# Redesigning an antibody against a DUF1858 protein

The target is a DUF1858 domain-containing protein from Lactobacillales.

Target sequence: MNNTIDLSQPVANLLDKNPELLELLVELGFAPLANPQMRETVGRQVSLIQGAAMHGLPIEKIRDILVANGYEVTGLGE

Starting antibody Fv, numbered sequentially along each chain: VH: QVQLVQSGAEVKKPGASVKVSCKASGYTSTYAVSHWVRQAPGQGLEYMGWIILDNGLTNYAQKFQGRVTMTRDTSISTVYMEVRRLRSDDTAVYYCATYTYNYFVWGQGTLVTVSS VL: DIVMTQSPSSLSASVGDRVTITCRASQNINNFLHWYQHEPGKAPKLLIYAADNLEGGVTSRFSGSGSGTDFTLTISTLQPEDFATYYCLQSGPLIMTFGGGTKVDIK

Folding the sequences together gives this model.
């Protein structure tokens, strides 16, 4: 389990390293990630930041929830 | 900070095409996604689709598949939305809305009137 | 695309009334349902995101509830500035869908 989540990385790459995040991200609003084909196509082309923008989700809320679940979060424009 | 300025109102005949531009002034992140929504007179909001500015990836609502094309020119911070084979029921105000990080910034709207 | 059925399409209410507006999704969208307030000539304003989370800066008179297919927006004590049209917006799949809207008018 990698403790650091880089929000600017393609989301499928993050899930390769942290497969346990899949259920959490789907619950947070990333419903297309439940589909493996979507993970391997769109998920290889978009970051969590871009995914949040696609779904109109506040990325800072997503960061806060990841931190609350014990992850260090990077890649949000500092 | 970021402001979206859309191209001016247009009057078109059925069967023609219209291309609406949406230019961001100020800062636009490479992570931005541009969404397009329209509102016909006396009707509610209708979602059309999105384009990711960084890579040009698009997705369109099923109603608009085959008639709508979204493109971008990142060198001038501009997104374009084109509707082809216009019908009278395409008369609407068209909005671009760009999401960066945690909020939408909306354009002022572009009235497109389709009349014979 | 997911169909959102919003009801009622309009309602008349007085200042101080409790108002409820509902949306039903054509398939399960978990909690990926958002509520917007819209006044003619202005951009839509986000009120509630992910079914029941109040957007920052939005008065606590607004609340949301529901999951799956059935969702409710509640205005606990209607104020003069709340007379507007309200829309639900689903973001479950890649393409969002608005409900038909609910116009809230003064009685």
């Amino acid at each position: 389990m990698n403790n650091t989540i880089d929000l600017s990385q393609p989301v499928a790459n993050l899930l390769d390293k942290n497969p346990e995040l899949l259920e959490l991200l789907v619950e947070l609003g990333f419903a297309p990630l439940a589909n493996p084909q979507m993970r391997e196509t769109v998920g290889r082309q978009v970051s969590l930041i871009q995914g949040a923008a696609m779904h109109g989700l506040p990325i800072e809320k997503i960061r806060d929830i990841l931190v609350a679940n014990g992850y260090e979060v990077t890649g949000l424009g500092e | 900070q970021v402001q979206l300025v859309q191209s001016g109102a247009e009057v078109k005949k059925p069967g023609a095409s219209v291309k609406v531009s949406c230019k961001a002034s100020g800062y636009t992140s490479t992570y931005a996604v541009s969404h397009w929504v329209r509102q016909a007179p006396g009707q509610g909001l209708e979602y059309m689709g999105w384009i990711i500015l960084d890579n040009g990836l698009t997705n369109y609502a099923q109603k608009f598949q085959g008639r709508v094309t979204m493109t971008r020119d990142t060198s001038i911070s501009t997104v374009y939305m084109e509707v082809r084979r216009l019908r009278s029921d395409d008369t609407a105000v068209y909005y671009c809305a760009t999401y960066t990080y945690n909020y939408f910034v909306w354009g002022q709207g572009t009235l497109v009137t389709v009349s014979s | 695309d997911i169909v959102m059925t919003q009801s009622p399409s309009s309602l008349s209410a007085s200042v101080g009334d409790r108002v409820t507006i509902t949306c039903r999704a054509s398939q399960n969208i978990n909690n990926f349902l958002h509520w917007y307030q819209h006044e003619p000539g202005k951009a839509p304003k986000l009120l509630i995101y992910a079914a029941d989370n109040l957007e920052g800066g939005v008065t606590s008179r607004f609340s949301g509830s529901g999951s799956g297919t059935d969702f409710t927006l509640t205005i606990s004590t209607l104020q003069p500035e709340d007379f507007a049209t309200y829309y639900c917006l689903q973001s479950g799949p890649l393409i969002m869908t608005f409900g038909g809207g609910t116009k809230v008018d003064i009685k």

All structures and outcomes here are computed predictions, untested by experiment.

## Round 1: heavy Tyr101Ile and light Phe32Leu

Heavy Tyr101, in CDR-H3, touches target Ile59 and Leu76 and shares a backbone hydrogen bond with Ile59. Light Phe32, in CDR-L1, rests against target Val26, Gly29 and Ala31. With isoleucine and leucine in their places, the starting design is predicted to be outperformed, and both substitutions carry forward.

Heavy Ile101 keeps its hold on target Ile59, light Leu32 meets target Gly29, His55 and Leu57, and heavy Phe104 leaves target Gly56. Smaller hydrophobic side chains may fit more easily, though this round cannot credit either one.

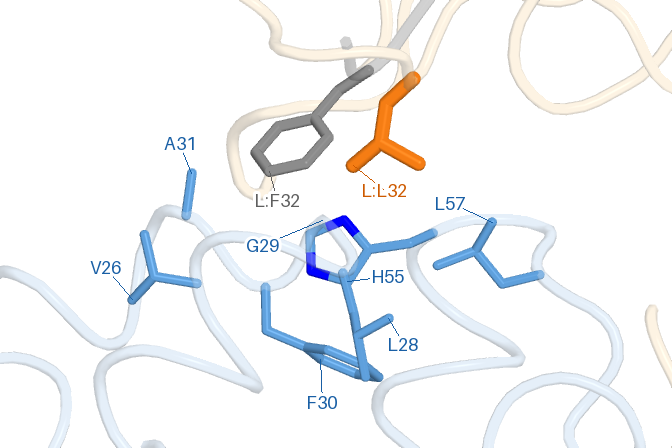
Light Phe32Leu, with the old side chain in gray, the new one in orange and target residues including Gly29, His55 and Leu57 in blue. In every panel, a dashed line is a polar contact in that particular model; the discussion ignores those that don't recur across predictions.

## Round 2: heavy Tyr31Asp and light Met96Arg

Heavy Tyr31, in CDR-H1, contacts target Ile49, while light Met96, in CDR-L3, lies against target His55. Once the binder acquires both substitutions, the modelled complex is less stable, so they are dropped.

Heavy Asp31 still reaches Ile49, but light Arg96 only grazes target Met54 and His55. Trading methionine's packing for a charge may be the cost.

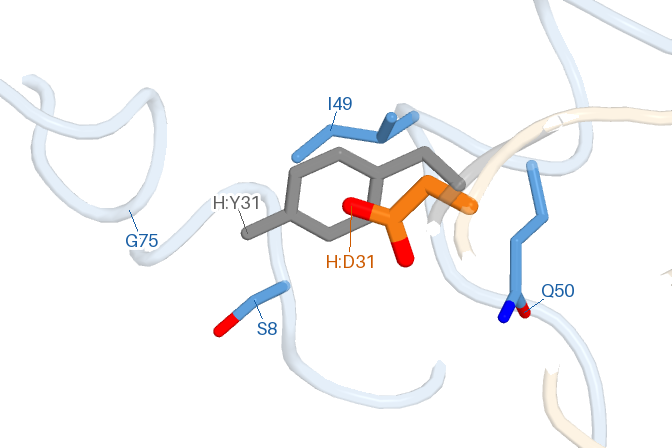
Heavy Tyr31Asp beside target Ile49 and Gln50.

## Round 3: heavy Tyr31Met and light Pro93Thr

Heavy Tyr31 leans on target Ile49, and light Pro93, in CDR-L3, brushes target Pro32 and His55. Following these substitutions, the target is expected to be bound about as well as by the best design so far. Neither is kept.

Heavy Met31 finds no lasting contact, and light Thr93 skims His55. Gains elsewhere, including a hydrogen bond from heavy Asp54 to target Gln50, may compensate.

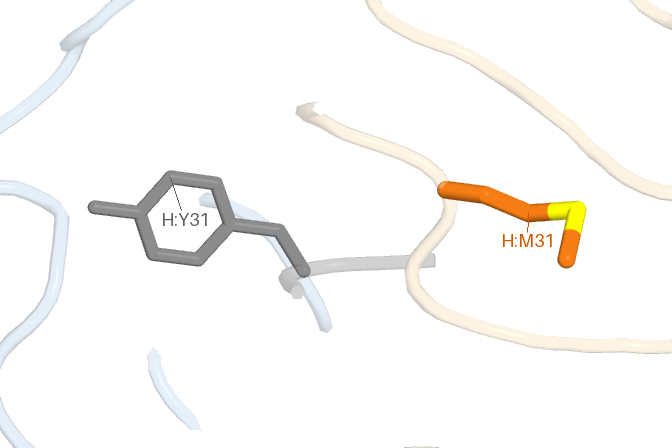
Heavy Tyr31Met, with the old binder laid onto the new pose and no target residue close enough to draw.

## Round 4: heavy Ile52Asn and light Met96Gln

Heavy Ile52, in CDR-H2, sits against target Gln50, and light Met96 against target His55. If both become polar amides, the best design so far is predicted to be the better binder by far, and it stays.

The variant cannot be placed reliably on the target, so its contacts are unknown. Lost hydrophobic packing at either site is a plausible cause.

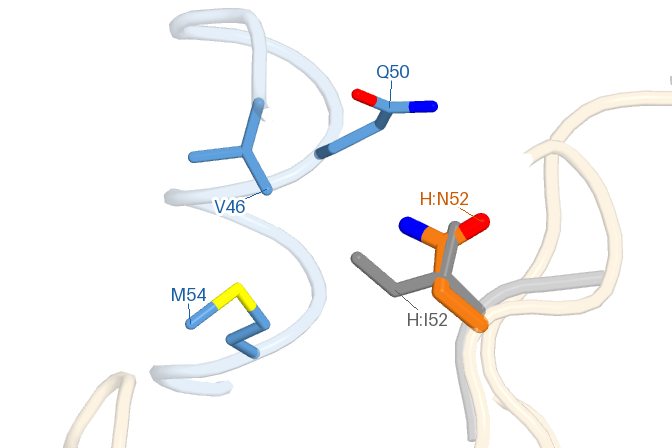
Heavy Ile52Asn, laid onto the earlier design's pose, near target Val46, Gln50 and Met54.

## Round 5: heavy Trp50Tyr

Heavy Trp50, in CDR-H2, presses against target Met54. With tyrosine there, the complex is computed to be less stable, so tryptophan remains.

The tyrosine still touches Met54, and the contacts show no obvious loss. Tryptophan's broader ring may simply cover the methionine better.

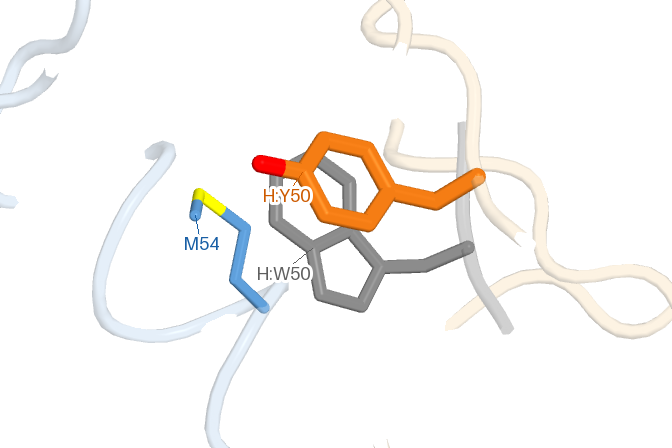
Heavy Trp50Tyr beside target Met54.

## Round 6: heavy Asn102Ala and light Leu94Tyr

Heavy Asn102, in CDR-H3, lightly touches target Pro58 and Glu60. Light Leu94, in CDR-L3, nestles against target Pro32 and Met38. After both substitutions, predicted binding is worse than with the best design so far, and the pair is discarded.

No dependable pose emerges. Tyrosine could be too bulky for leucine's hydrophobic patch, but the alanine could also be responsible.

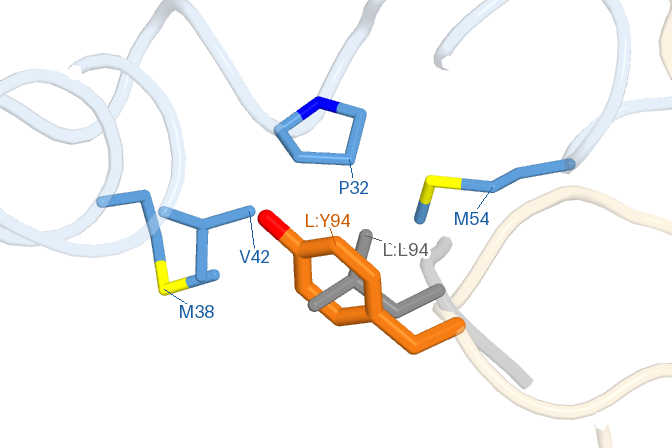
Light Leu94Tyr with target Pro32, Met38, Val42 and Met54.

## Round 7: heavy Tyr31Ser and heavy Tyr99Ser

Heavy Tyr31 contacts target Ile49. Heavy Tyr99, in CDR-H3, spans target Ala53, Gly56 and Leu57 and hydrogen bonds to the Leu57 backbone. If both become serine, the best design so far is expected to remain the better binder, so both tyrosines stay.

Heavy Ser31 touches target Gln50, while heavy Ser99 retains only Ala53. Heavy His35 also loses target Ala53 and Met54, and heavy Ile52 loses Gln50. Removing the ring at heavy 99 may loosen this whole region.

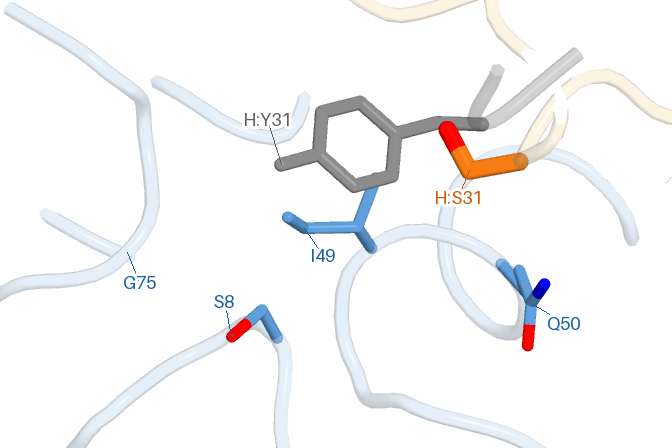
Heavy Tyr31Ser near target Ile49 and Gln50.

## Round 8: heavy Asn102Ser and light Tyr49His

Heavy Asn102 grazes target Pro58 and Glu60, and light Tyr49, a framework residue, rests on target Pro58 and Lys61. With both substitutions, the modelled complex is about as stable as before, and neither is adopted.

Heavy Ser102 settles against Pro58, while light His49 has no persistent contact. The gain and loss may cancel.

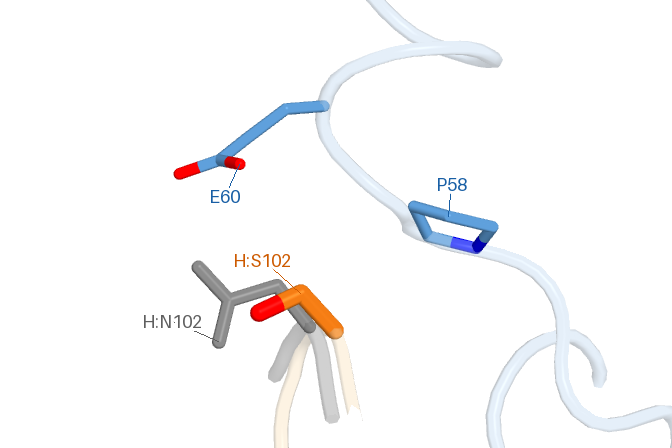
Heavy Asn102Ser beside target Pro58 and Glu60.

## Round 9: heavy Tyr99Leu

Heavy Tyr99 covers target Ala53, Gly56 and Leu57 and bonds to the Leu57 backbone. Following the change to leucine, the target is predicted to be bound less well, so tyrosine is retained.

Leucine touches the same residues but lacks the hydrogen bond. This suggests that the tyrosine's hydroxyl matters beyond its bulk.

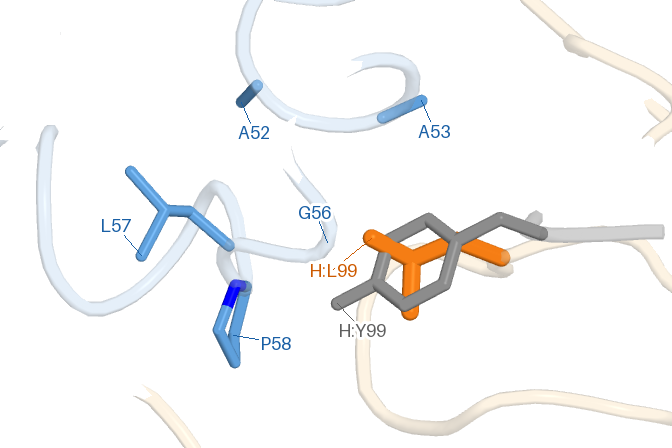
Heavy Tyr99Leu with target Ala53, Gly56 and Leu57.

## Round 10: heavy Tyr31Asp

Heavy Tyr31, next to target Ile49, now becomes aspartate on its own. The variant is predicted to outperform the best design so far and takes its place.

Heavy Asp31 contacts target Ile49 and Gln50 and hydrogen bonds to Gln50, as does heavy Asp54. Carboxylates are good acceptors for a glutamine amide, which probably outweighs a lost bond between light His34 and target His55. The result also points to light Met96Arg as the liability in round 2.

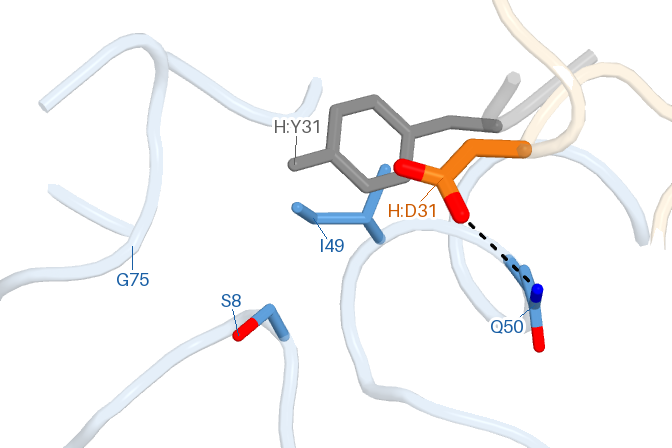
Heavy Tyr31Asp with target Ser8, Ile49, Gln50 and Gly75.

## Round 11: light Ser91Thr

Light Ser91, in CDR-L3, holds target His55 through packing and hydrogen bonds involving each residue's backbone. Assuming the binder acquires threonine here, the complex is expected to be less stable. Serine stays.

Threonine makes the same contacts, so they do not explain the result. Its extra methyl group may crowd a tight spot.

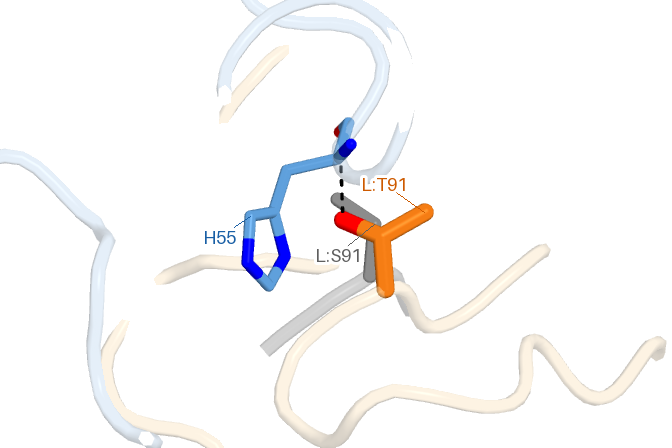
Light Ser91Thr beside target His55.

## Round 12: heavy Thr28Ile

Heavy Thr28, in CDR-H1, has no consistent contact with the target. Following its replacement by isoleucine, computed binding is better than with the best design so far, and the substitution carries forward.

The isoleucine makes no lasting contact either, leaving the gain unexplained. An indirect effect on the loop carrying heavy Asp31 is one possibility.

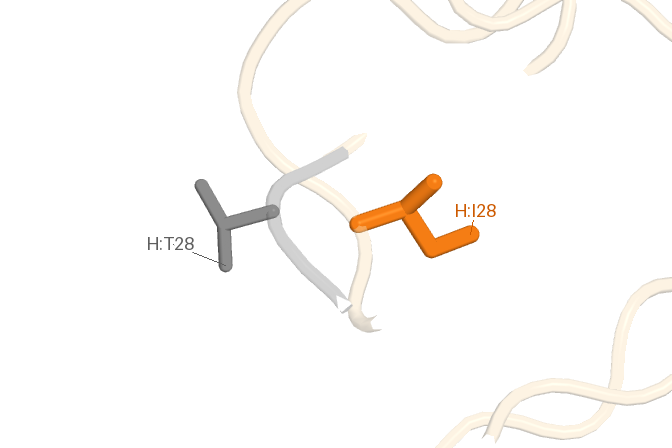
Heavy Thr28Ile, with no target residue near enough to draw.

## Round 13: light Leu32Phe

Light Leu32 now lies against target Gly29 and Leu57. If the original phenylalanine returns, the best design so far is predicted to be much the better binder, so leucine remains.

The ring keeps those contacts and adds target Leu28, but light Asn30 loses its hydrogen bond to the target Val26 backbone. The larger side chain may push the loop out of position.

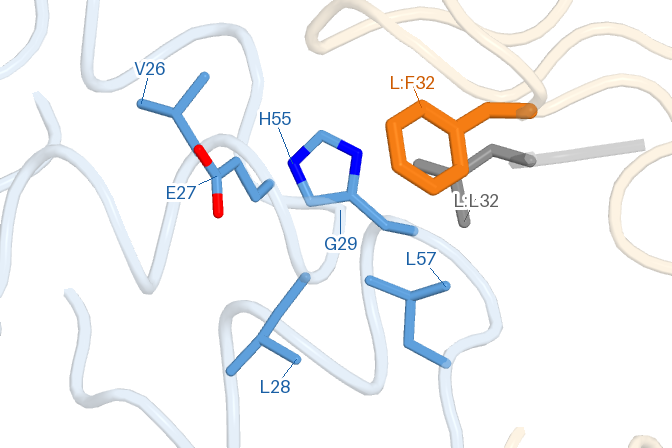
Light Leu32Phe near target Val26, Leu28, Gly29 and Leu57.

## Round 14: light Gly92Phe

Light Gly92, in CDR-L3, hydrogen bonds through its backbone to target His55. With phenylalanine there, the modelled complex is roughly as stable as before, and the change is set aside.

The ring reaches target Ala31 and Pro32, and heavy Asn102 gains a bond to target Glu60. However, the bond to His55 disappears, light Asn30 loses its bond to target Val26, and light Leu94 leaves Pro32. It looks like an even trade.

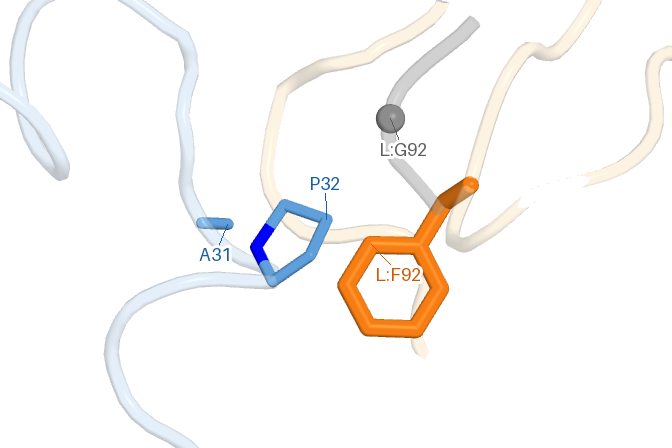
Light Gly92Phe beside target Ala31 and Pro32.

## Round 15: light Pro93Glu

Light Pro93 only skims target Pro32 and His55. After the change to glutamate, the target is expected to be bound about equally well, and proline stays.

Glutamate brushes the same residues plus target Ala31, while light Gly92 loses its bond to His55. This side chain is probably too peripheral to matter much.

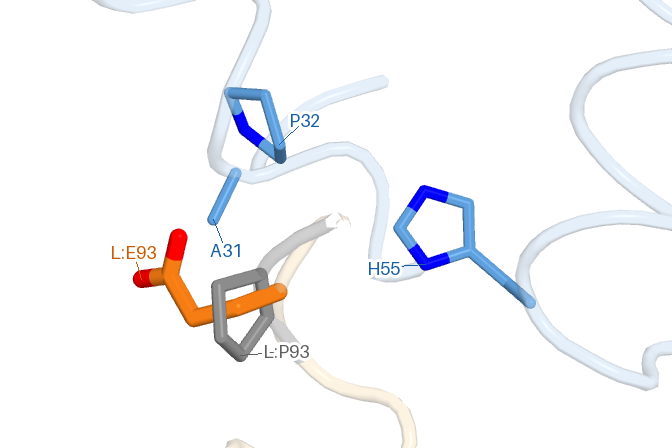
Light Pro93Glu near target Ala31, Pro32 and His55.

## Round 16: light Leu32Phe and light Pro93Glu

Light Leu32 contacts target Gly29 and Leu57, and light Pro93 grazes target Pro32 and His55. If both substitutions go ahead, the best design so far is predicted to bind better than the variant, so it stands.

Light Phe32 touches target Leu28 and Gly29, and light Glu93 remains marginal. Light Asn30 and Gly92 lose their bonds to target Val26 and His55, respectively. Given the single substitutions, phenylalanine is the likelier cause.

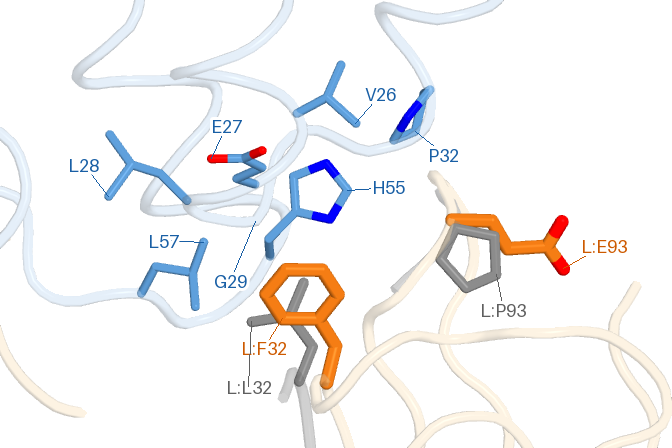
Light Leu32Phe and Pro93Glu with target Leu28, Gly29, Pro32, His55 and Leu57.

## Round 17: heavy Tyr99Leu

Heavy Tyr99 still spans target Ala53, Gly56 and Leu57, now in a binder carrying heavy Asp31 and Ile28. With leucine in its place, the complex is computed to be far less stable, and tyrosine is kept.

Leucine loses both the packing and the hydrogen bond at Leu57, and heavy Ile101 loses its backbone bond to target Ile59. The tyrosine likely helps anchor CDR-H3.

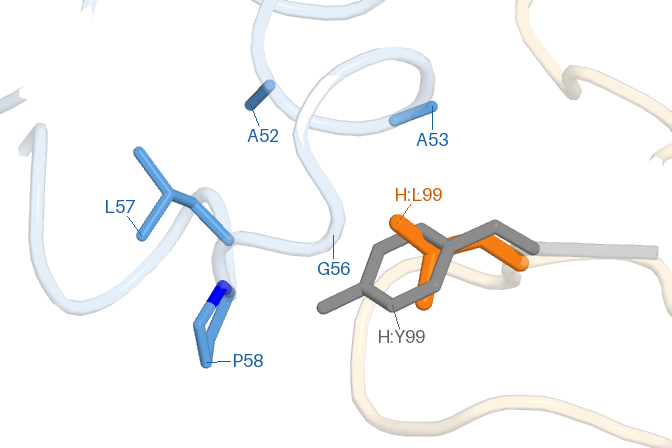
Heavy Tyr99Leu near target Ala53, Gly56, Leu57 and Pro58.

## The final design

The overall best comes from round 12 and combines heavy Thr28Ile, Tyr31Asp and Tyr101Ile with light Phe32Leu. It is predicted to bind far better than the start, with a confidently modelled interface.

Final sequence: VH: QVQLVQSGAEVKKPGASVKVSCKASGYISTDAVSHWVRQAPGQGLEYMGWIILDNGLTNYAQKFQGRVTMTRDTSISTVYMEVRRLRSDDTAVYYCATYTINYFVWGQGTLVTVSS VL: DIVMTQSPSSLSASVGDRVTITCRASQNINNLLHWYQHEPGKAPKLLIYAADNLEGGVTSRFSGSGSGTDFTLTISTLQPEDFATYYCLQSGPLIMTFGGGTKVDIK

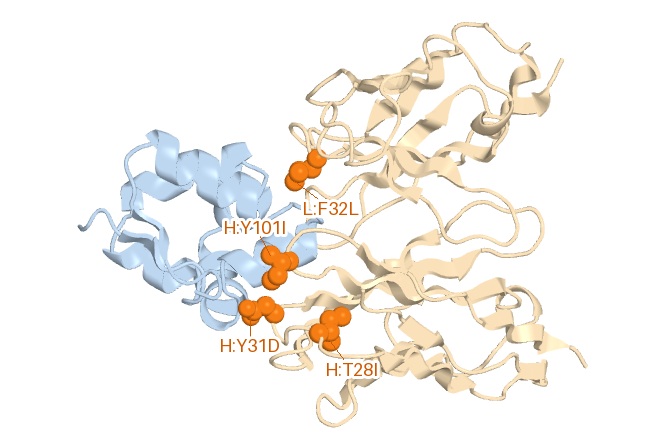
The final complex, with the target in pale blue, the binder in pale orange and the changed side chains as orange spheres.

## What this target wants from a binder

The predictions favor a close grip on the target from Ile49 to Ile59. Heavy 31 does best as aspartate, bonding to target Gln50 alongside heavy Asp54. Heavy 50 prefers a broad tryptophan against target Met54, and heavy 99 a tyrosine that both covers and bonds to target Leu57. Heavy 101 bonds through its backbone, and isoleucine suffices there.

On the light chain, they favor a compact leucine at 32, with a small serine at 91 and an uncharged methionine at 96 against target His55. Light 92 and 93 tolerate the substitutions tried without benefit. Away from direct contact, isoleucine is favored at heavy 28.

The predictions argue against shrinking heavy Trp50 or Tyr99, enlarging light Leu32 or Ser91, and putting arginine at light 96. Heavy Ile52 and light Leu94 also seem best left aliphatic, although that evidence comes only from paired substitutions.